# Substitutions at the interface of a minibinder with a Streptomyces ATP-binding protein

Target, an ATP-binding protein from Streptomyces: MNAEITLAGTDFVQRFSATRRGARLARRLAVQQLDAWGVAYGSRLSDDVAVVVAELAANAVLHGHVTGRDFELRVTPEADGFRVEVSDARGERRPELCAGGPGAESEHGLRLVEALAAEWGVAERIVGKTVWARVTPGTP

Starting design, an 82-residue minibinder: SLKVVIAEAAKILREILKEAREAGEKLTPTEVFNLIKRRLRERLGDQPELEYFLSVTKDGTYTFTVRDLNGNVETTKVKDNQ

Folding the sequences together gives this model.
């Protein structure tokens, strides 16, 4: 039996289509990566991260038709949890004739993020938007 | 002047949270964020070179951060009950 040495130093970063299929793949791949980092499939932390990824990705799908075709998922290990970030992925510059329209968020999905995350937030960058959450093992 | 922007943002954030609580409204962090940006634009004009960040913890502490193109940042924290 080998020693259980796990070195997690590299973020998981991947682009996904801003579609329902892309969102489902993002969740599945995030869970697989957590398992590779030693967070077992089916554990509370794995399930919480899976829900947060699914909700942030769904939010990106709702807004992706205006700002771009893809979103980027980044999952970063932290001391006792994970930071999950979903950004709209701008591939090329486009005319912003309709950029002022999409402001509504799915409040149902983001309420689940609020319930599960230790901290969550939004950022507006010069080029693009990120919604992120910090997920910890939670309470006993 | 980032210090002017962050000071005004702190005022606005306190106003938004107080107004929502008194009206019995529950605003999402995204709605709060958009209101802060709108009121900042109304009071200080467009600031196209700035980036904005808002986060909230489970205990209701909001953190608003402004960053310029040079990487300078200013941050304010407002707890929902002030």
């Amino acid at each position: 039996m080998n020693a259980e040495i796990t070195l997690a130093g590299t973020d998981f970063v991947q682009r996904f289509s801003a579609t329902r299929r892309g969102a489902r793949l993002a969740r599945r791949l995030a869970v697989q990566q957590l398992d590779a980092w030693g967070v077992a499939y089916g554990s509370r932390l794995s399930d919480d991260v899976a829900v947060v990824v699914a909700e942030l990705a769904a939010n990106a799908v709702l807004h992706g038709h205006v700002t771009g075709r893809d979103f980027e998922l980044r999952v970063t290990p932290e001391a006792d949890g994970f930071r999950v970030e979903v950004s709209d992925a701008r591939g090329e510059r486009r005319p912003e004739l309709c950029a002022g329209g999409p402001g509504a968020e799915s409040e149902h999905g983001l309420r689940l993020v609020e319930a599960l995350a230790a901290e969550w937030g939004v950022a507006e960058r010069i080029v693009g938007k990120t919604v992120w959450a910090r997920v910890t093992p939670g309470t006993p | 002047s980032l210090k002017v922007v962050i000071a005004e943002a702190a005022k606005i954030l306190r106003e938004i949270l107080k107004e929502a609580r008194e009206a019995g409204e529950k605003l999402t962090p995204t709605e709060v964020f958009n209101l802060i940006k709108r009121r900042l634009r109304e009071r200080l004009g467009d600031q196209p070179e700035l980036e904005y960040f808002l986060s909230v913890t489970k205990d209701g502490t909001y953190t608003f951060t402004v960053r310029d193109l040079n990487g300078n940042v200013e941050t304010t924290k407002v707890k929902d009950n002030q």

The site centres on a target β-strand running from Ala118 to Glu124. The binder's first strand pairs with it in antiparallel fashion: binder Tyr52, Leu54 and Val56, followed by loop residue Lys58, form backbone hydrogen bonds with target Glu124, Val122, Trp120 and Ala118, respectively. The binder's second helix lies against the same segment through Pro29, Phe33 and Lys37.

All structures and outcomes here come from computational prediction, and none has been measured in an experiment. Each mutant is built on and compared with the baseline, meaning the best design up to that point.

## The flanking loop and the residues along the target strand

The p.Leu69Lys substitution is predicted to be neutral. Leu69 sits in a binder loop and rests against target Ile126, whereas the lysine finds no lasting partner. This peripheral hydrophobic contact therefore seems to contribute little, and the starting design remains the baseline.

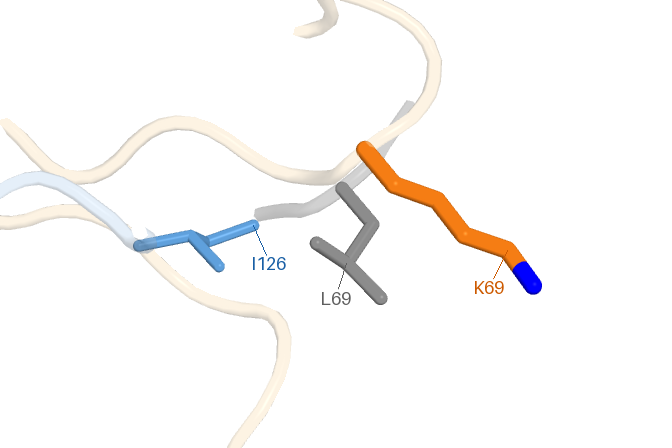
Binder p.Leu69Lys is shown beside target Ile126, with the old side chain in gray, the new one in orange and the target in blue. The close-ups each come from a single predicted structure, whose polar contacts are dashed; a bond that most other predictions lack is treated as absent in the text.

In the second helix, p.Pro29Val leaves predicted binding essentially unchanged. Proline and valine are both compact and nonpolar, and each lies against target Trp120. The exchange adds no new partner, and Pro29 stays.

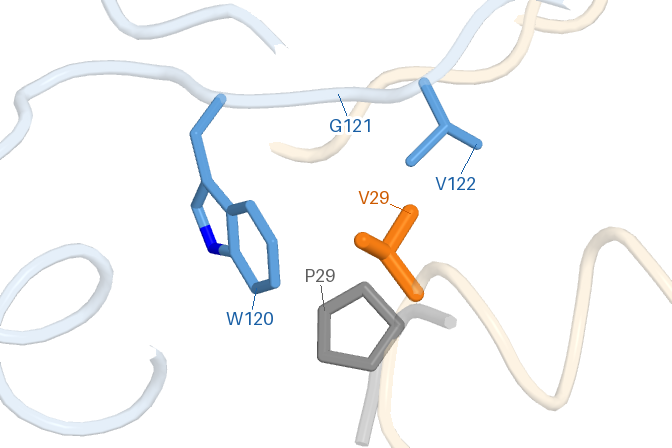
Binder p.Pro29Val is shown with target Trp120, Gly121 and Val122.

The strand mutant p.Phe53Tyr is predicted to bind about as well as the baseline. Either aromatic ring contacts target Ala123, and the added hydroxyl gains no interaction of its own. The substitution is not kept.

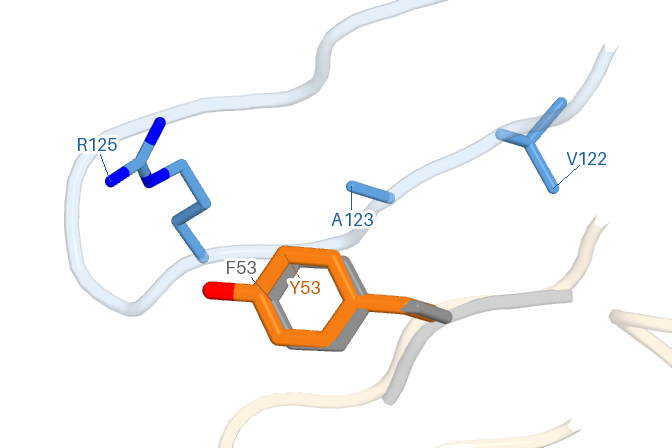
Target Val122, Ala123 and Arg125 are drawn around binder p.Phe53Tyr.

The same exchange in the helix, p.Phe33Tyr, gives a poorer predicted binder. Phe33 covers target Val122, Ala123 and Glu124, but the tyrosine mutant cannot be placed on the target with confidence. A hydroxyl may be hard to accommodate where helix meets strand, although no reliable structure is available to support that inference. Phe33 is retained.

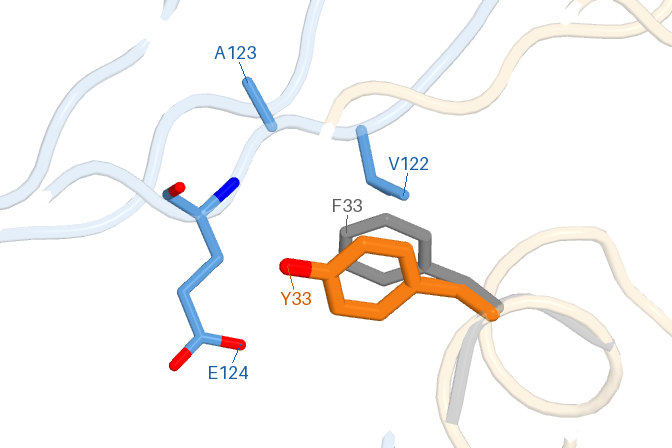
Binder p.Phe33Tyr is overlaid on the baseline pose, with target Val122, Ala123 and Glu124.

Predicted binding is also weaker with p.Glu51Asp. In the baseline, this strand glutamate lies along target Arg125 and Ile126 and hydrogen-bonds to the Ile126 backbone; with aspartate, the arrangement of the complex is uncertain. Aspartate keeps the charge but is one methylene shorter, which suggests that reaching the target loop matters. The baseline keeps Glu51.

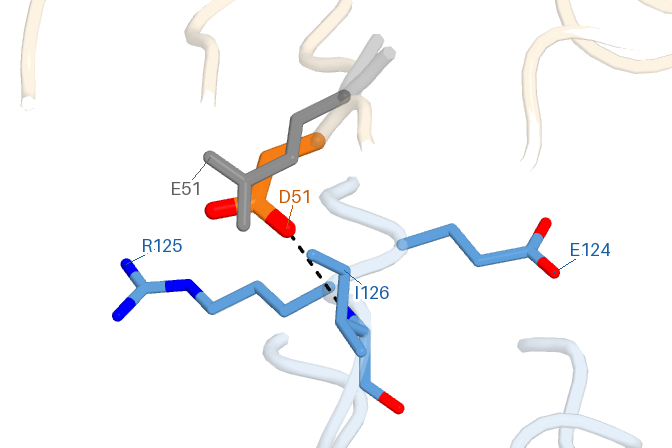
Binder p.Glu51Asp appears alongside target Glu124, Arg125 and Ile126.

## The helix face and the strand near target Trp120

The p.Thr30Ile mutant is a far better predicted binder. Thr30, in the second helix, only grazes target Val122, whereas isoleucine settles against target Trp120 and Val131. Both residues are β-branched, but isoleucine is larger and has no hydroxyl, so it probably buries this hydrophobic patch more effectively. The gain comes even though binder Lys37 now lies near the like charge of target Lys129. This mutant becomes the baseline.

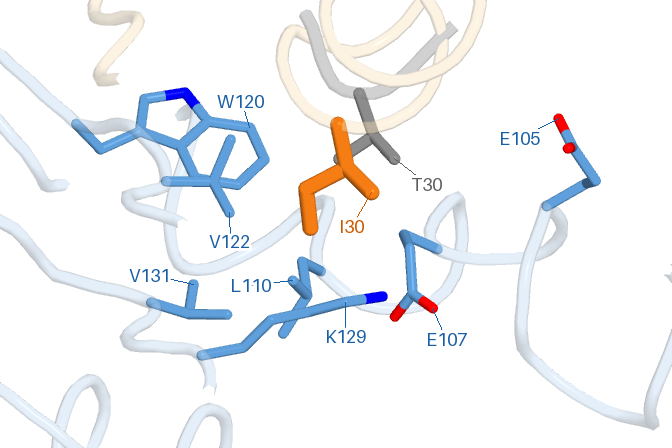
Binder p.Thr30Ile is shown among target residues including Trp120, Val122, Lys129 and Val131.

On the Ile30 background, p.Thr57Lys is predicted to be neutral. Lysine contacts target Glu119 as the strand threonine does, without forming a salt bridge despite their opposite charges. Binder Ile30 also loses its contact with target Trp120, at no evident net cost. Thr57 stays.

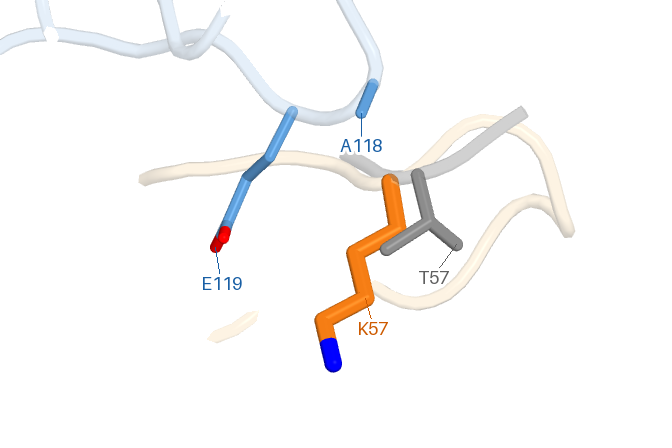
Target Ala118 and Glu119 are drawn beside binder p.Thr57Lys.

At the adjacent position, p.Val56Ile is predicted to be deleterious. The backbone hydrogen bond to target Trp120 persists, and the longer side chain now touches that tryptophan while binder Ile30 ceases to. The two isoleucines might compete for one surface, but p.Thr57Lys loses the same contact without penalty, so the contacts do not fully explain the result. Val56 is retained.

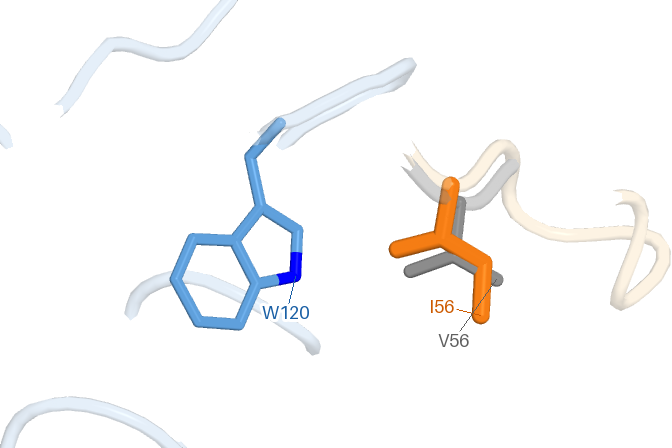
Binder p.Val56Ile is shown next to target Trp120.

The p.Ser55Met mutant is predicted to bind far worse. Ser55, in the paired strand, fits against target Glu119 and Trp132 and hydrogen-bonds to Glu119. Methionine replaces the hydroxyl with a long, flexible, nonpolar chain, and the mutant has no well-defined binding mode from which to identify the cause. It is not carried forward.

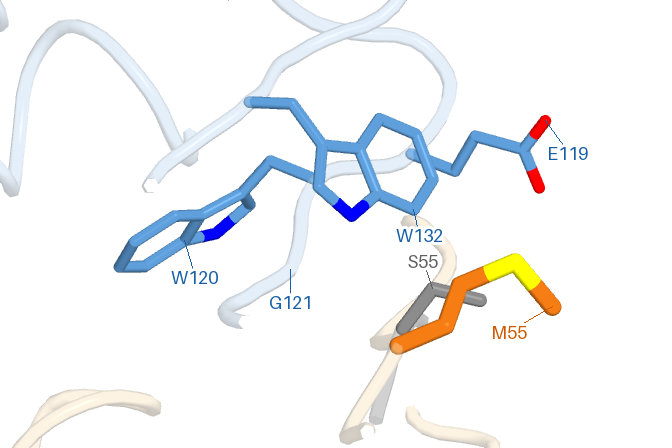
Binder p.Ser55Met is shown with target Glu119, Trp120, Gly121 and Trp132.

With p.Val56Ser, predicted binding stays about the same. Serine preserves the main-chain hydrogen bond to target Trp120, although binder Lys58 no longer nestles against target Ala118. Tolerance of a small polar residue suggests that position 56 contributes chiefly through its backbone. The baseline is unchanged.

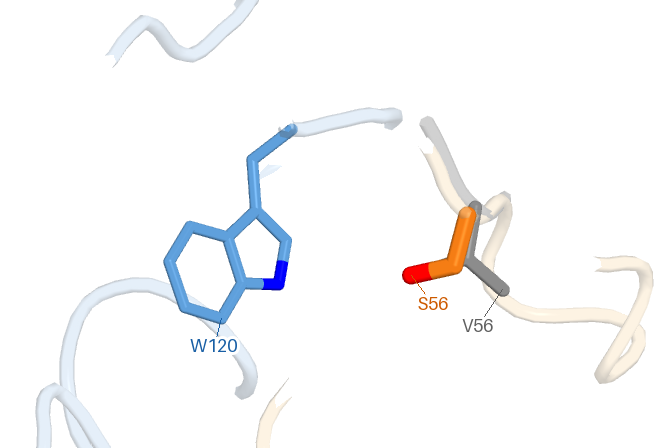
Target Trp120 is drawn with binder p.Val56Ser.

## The strand face toward target Trp132 and the helix edge

The p.Phe53Glu substitution is predicted to be beneficial. Phenylalanine touches only target Ala123. Glutamate keeps that contact, forms a salt bridge with target Arg83, and both leans on and hydrogen-bonds to target Trp132. A carboxylate appears to suit a surface offering a positive charge and an indole NH donor. Glu53 joins Ile30 in the baseline.

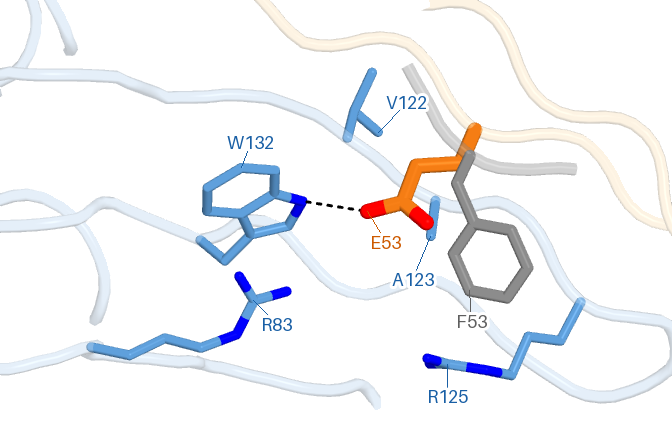
Binder p.Phe53Glu is shown with target Arg83, Val122, Ala123, Arg125 and Trp132.

Against this baseline, p.Ser55Thr is a much poorer predicted binder. Threonine still contacts target Glu119 and Trp132, but the hydrogen bond to Glu119 disappears even though a hydroxyl remains. The extra methyl on the β-carbon may force an awkward fit close to the paired backbones. Ser55 is kept.

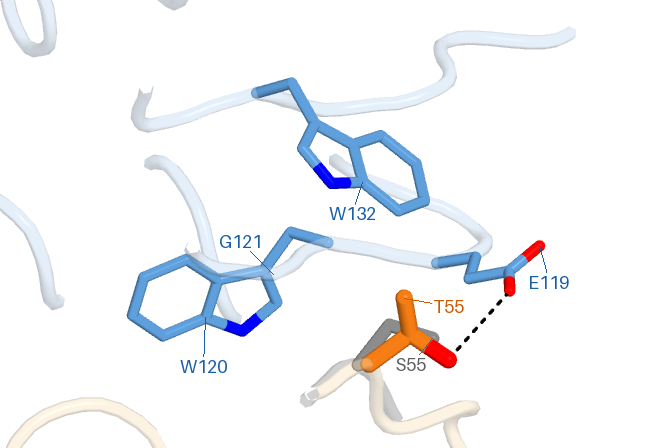
Target Glu119, Trp120, Gly121 and Trp132 are drawn around binder p.Ser55Thr.

In the second helix, p.Asn34His has no clear effect on predicted binding. Asn34 makes no persistent contact with the target, and histidine merely brushes target Lys129, as befits a position at the rim of the interface. Binder Lys58 gains a contact with target Ala117, with no apparent benefit, and the substitution is not adopted.

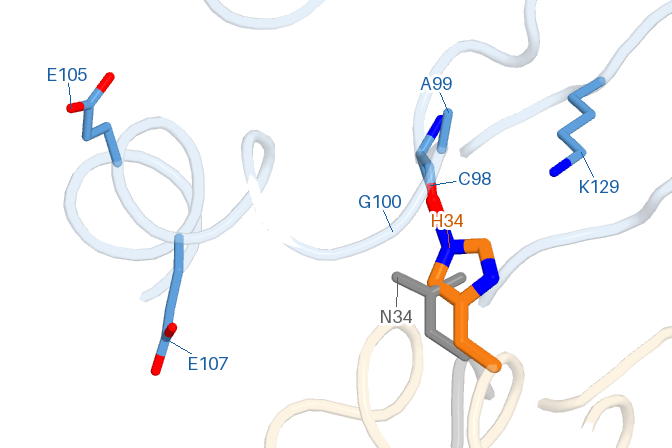
Binder p.Asn34His is shown with target residues including Glu105, Glu107 and Lys129.

Predicted binding is much weaker with p.Ser55Ile. In place of the serine's defined contacts with target Glu119 and Trp132, the mutant yields no dependable complex. Isoleucine shares threonine's β-branch, which supports the idea that branching near the backbone fits poorly here. The baseline stands.

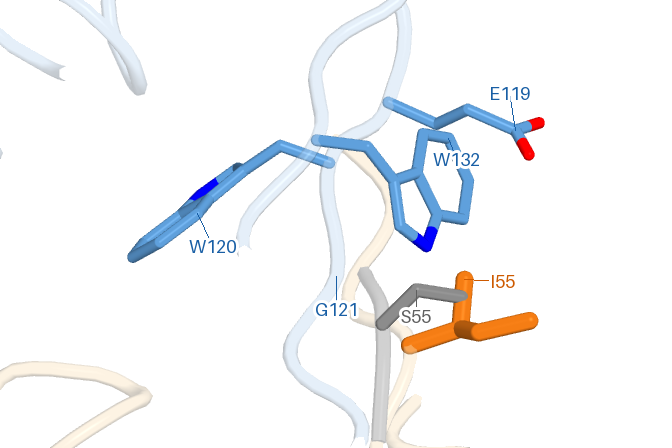
Binder p.Ser55Ile appears with target Glu119, Trp120, Gly121 and Trp132.

The p.Ser55Trp substitution is predicted to be neutral. Tryptophan lies against target Glu119 and Trp132 without the serine's hydrogen bond, so neither size alone nor loss of that bond accounts for the other results at position 55. Its broad, flat ring may supply compensating contact that methionine, threonine and isoleucine cannot, but the contacts do not establish this. Serine remains in place.

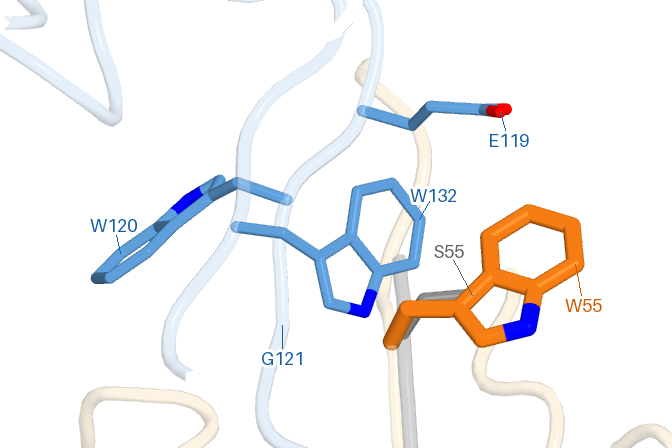
Binder p.Ser55Trp is drawn beside target Glu119, Trp120, Gly121 and Trp132.

The p.Glu53Leu mutant is predicted to bind worse. Leucine retains only the contact with target Ala123, giving up the salt bridge to Arg83 and both interactions with Trp132. Phenylalanine and tyrosine are likewise limited to Ala123, so glutamate's advantage plausibly comes from engaging the neighbouring polar groups. Glu53 is retained.

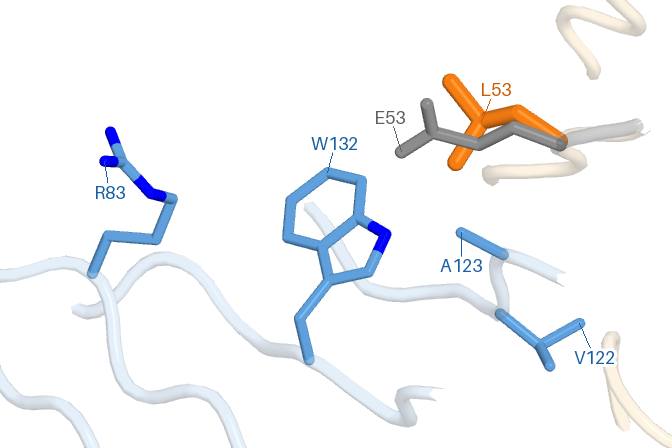
Binder p.Glu53Leu is shown with target Arg83, Val122, Ala123 and Trp132.

## The surface around target Trp120 and Gly121

Made again with Glu53 present, p.Val56Ile is predicted to be neutral. Valine and isoleucine each form the backbone hydrogen bond with target Trp120, and this time no other contact changes. The earlier penalty may depend on the background or reflect variation between predictions. Isoleucine helps in neither setting, and Val56 stays.

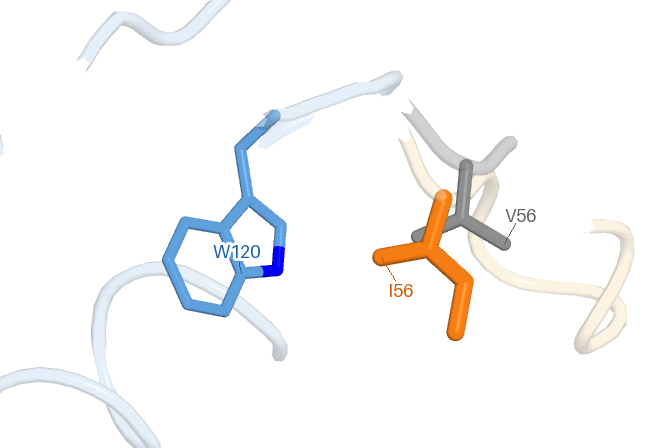
Binder p.Val56Ile is drawn alongside target Trp120.

Predicted binding is stronger with p.Pro29Leu. Leucine keeps the helix in contact with target Trp120 and extends to Gly121, which neither proline nor valine reaches. Glycine has no side chain and leaves the strand surface open, so a longer nonpolar residue may cover it well. Elsewhere, binder Lys58 gains a contact with target Ala117, and binder Glu53 loses its salt bridge with target Arg83. Leu29 is carried forward.

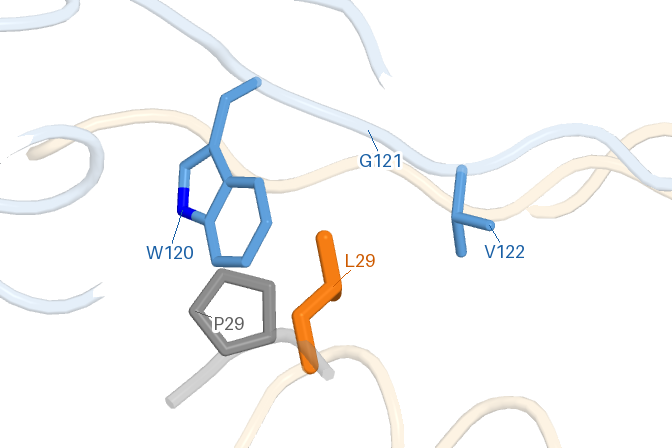
Binder p.Pro29Leu is shown with target Trp120, Gly121 and Val122.

## The complete interface

The best design overall is p.Pro29Leu/p.Thr30Ile/p.Phe53Glu. It is a far better predicted binder than the starting design, and its interface is modelled with confidence.

Final design: SLKVVIAEAAKILREILKEAREAGEKLTLIEVFNLIKRRLRERLGDQPELEYELSVTKDGTYTFTVRDLNGNVETTKVKDNQ

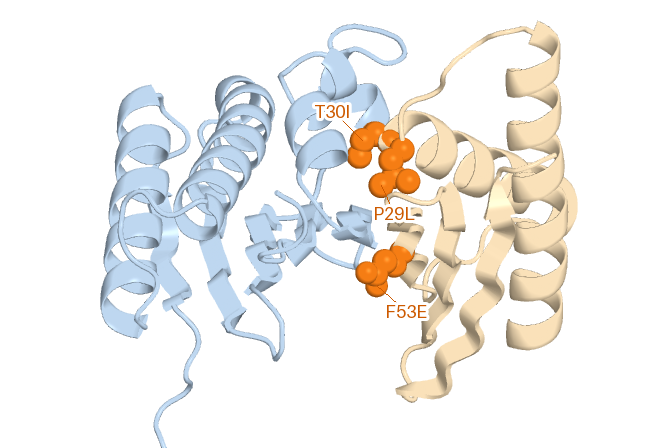
The whole final complex is shown with the target in pale blue, the binder in pale orange and the side chains that differ from the start as orange spheres.

The predictions favor a binder that pairs its backbone with target Ala118 to Glu124 through positions 52, 54, 56 and 58, and covers that strand with a nonpolar helix face. On the helix they favor leucine at 29, long enough to reach target Gly121, phenylalanine at 33, and isoleucine at 30. Ile30 gives the largest predicted gain, although its hydrophobic partners vary between models, and in the final one it rests on target Val122. Binder Lys37 and Lys58, which are never varied, add a salt bridge to target Glu124 and a hydrogen bond to the target Ala115 backbone, respectively.

On the binder strand, the favored side chains at 51, 53 and 55 are polar. Glu51 reaches the backbone of target Ile126, and Ser55 hydrogen-bonds to target Glu119, with tryptophan the only tolerated replacement among those tried. Glu53 hydrogen-bonds to target Trp132, an interaction that persists when the Arg83 salt bridge is lost.

The predictions argue most strongly against methionine, threonine or isoleucine at binder position 55, and also against tyrosine at 33, aspartate at 51 and leucine in place of glutamate at 53. Isoleucine at 56 is neutral at best, while the substitutions tried at 34, 57 and 69 make little predicted difference.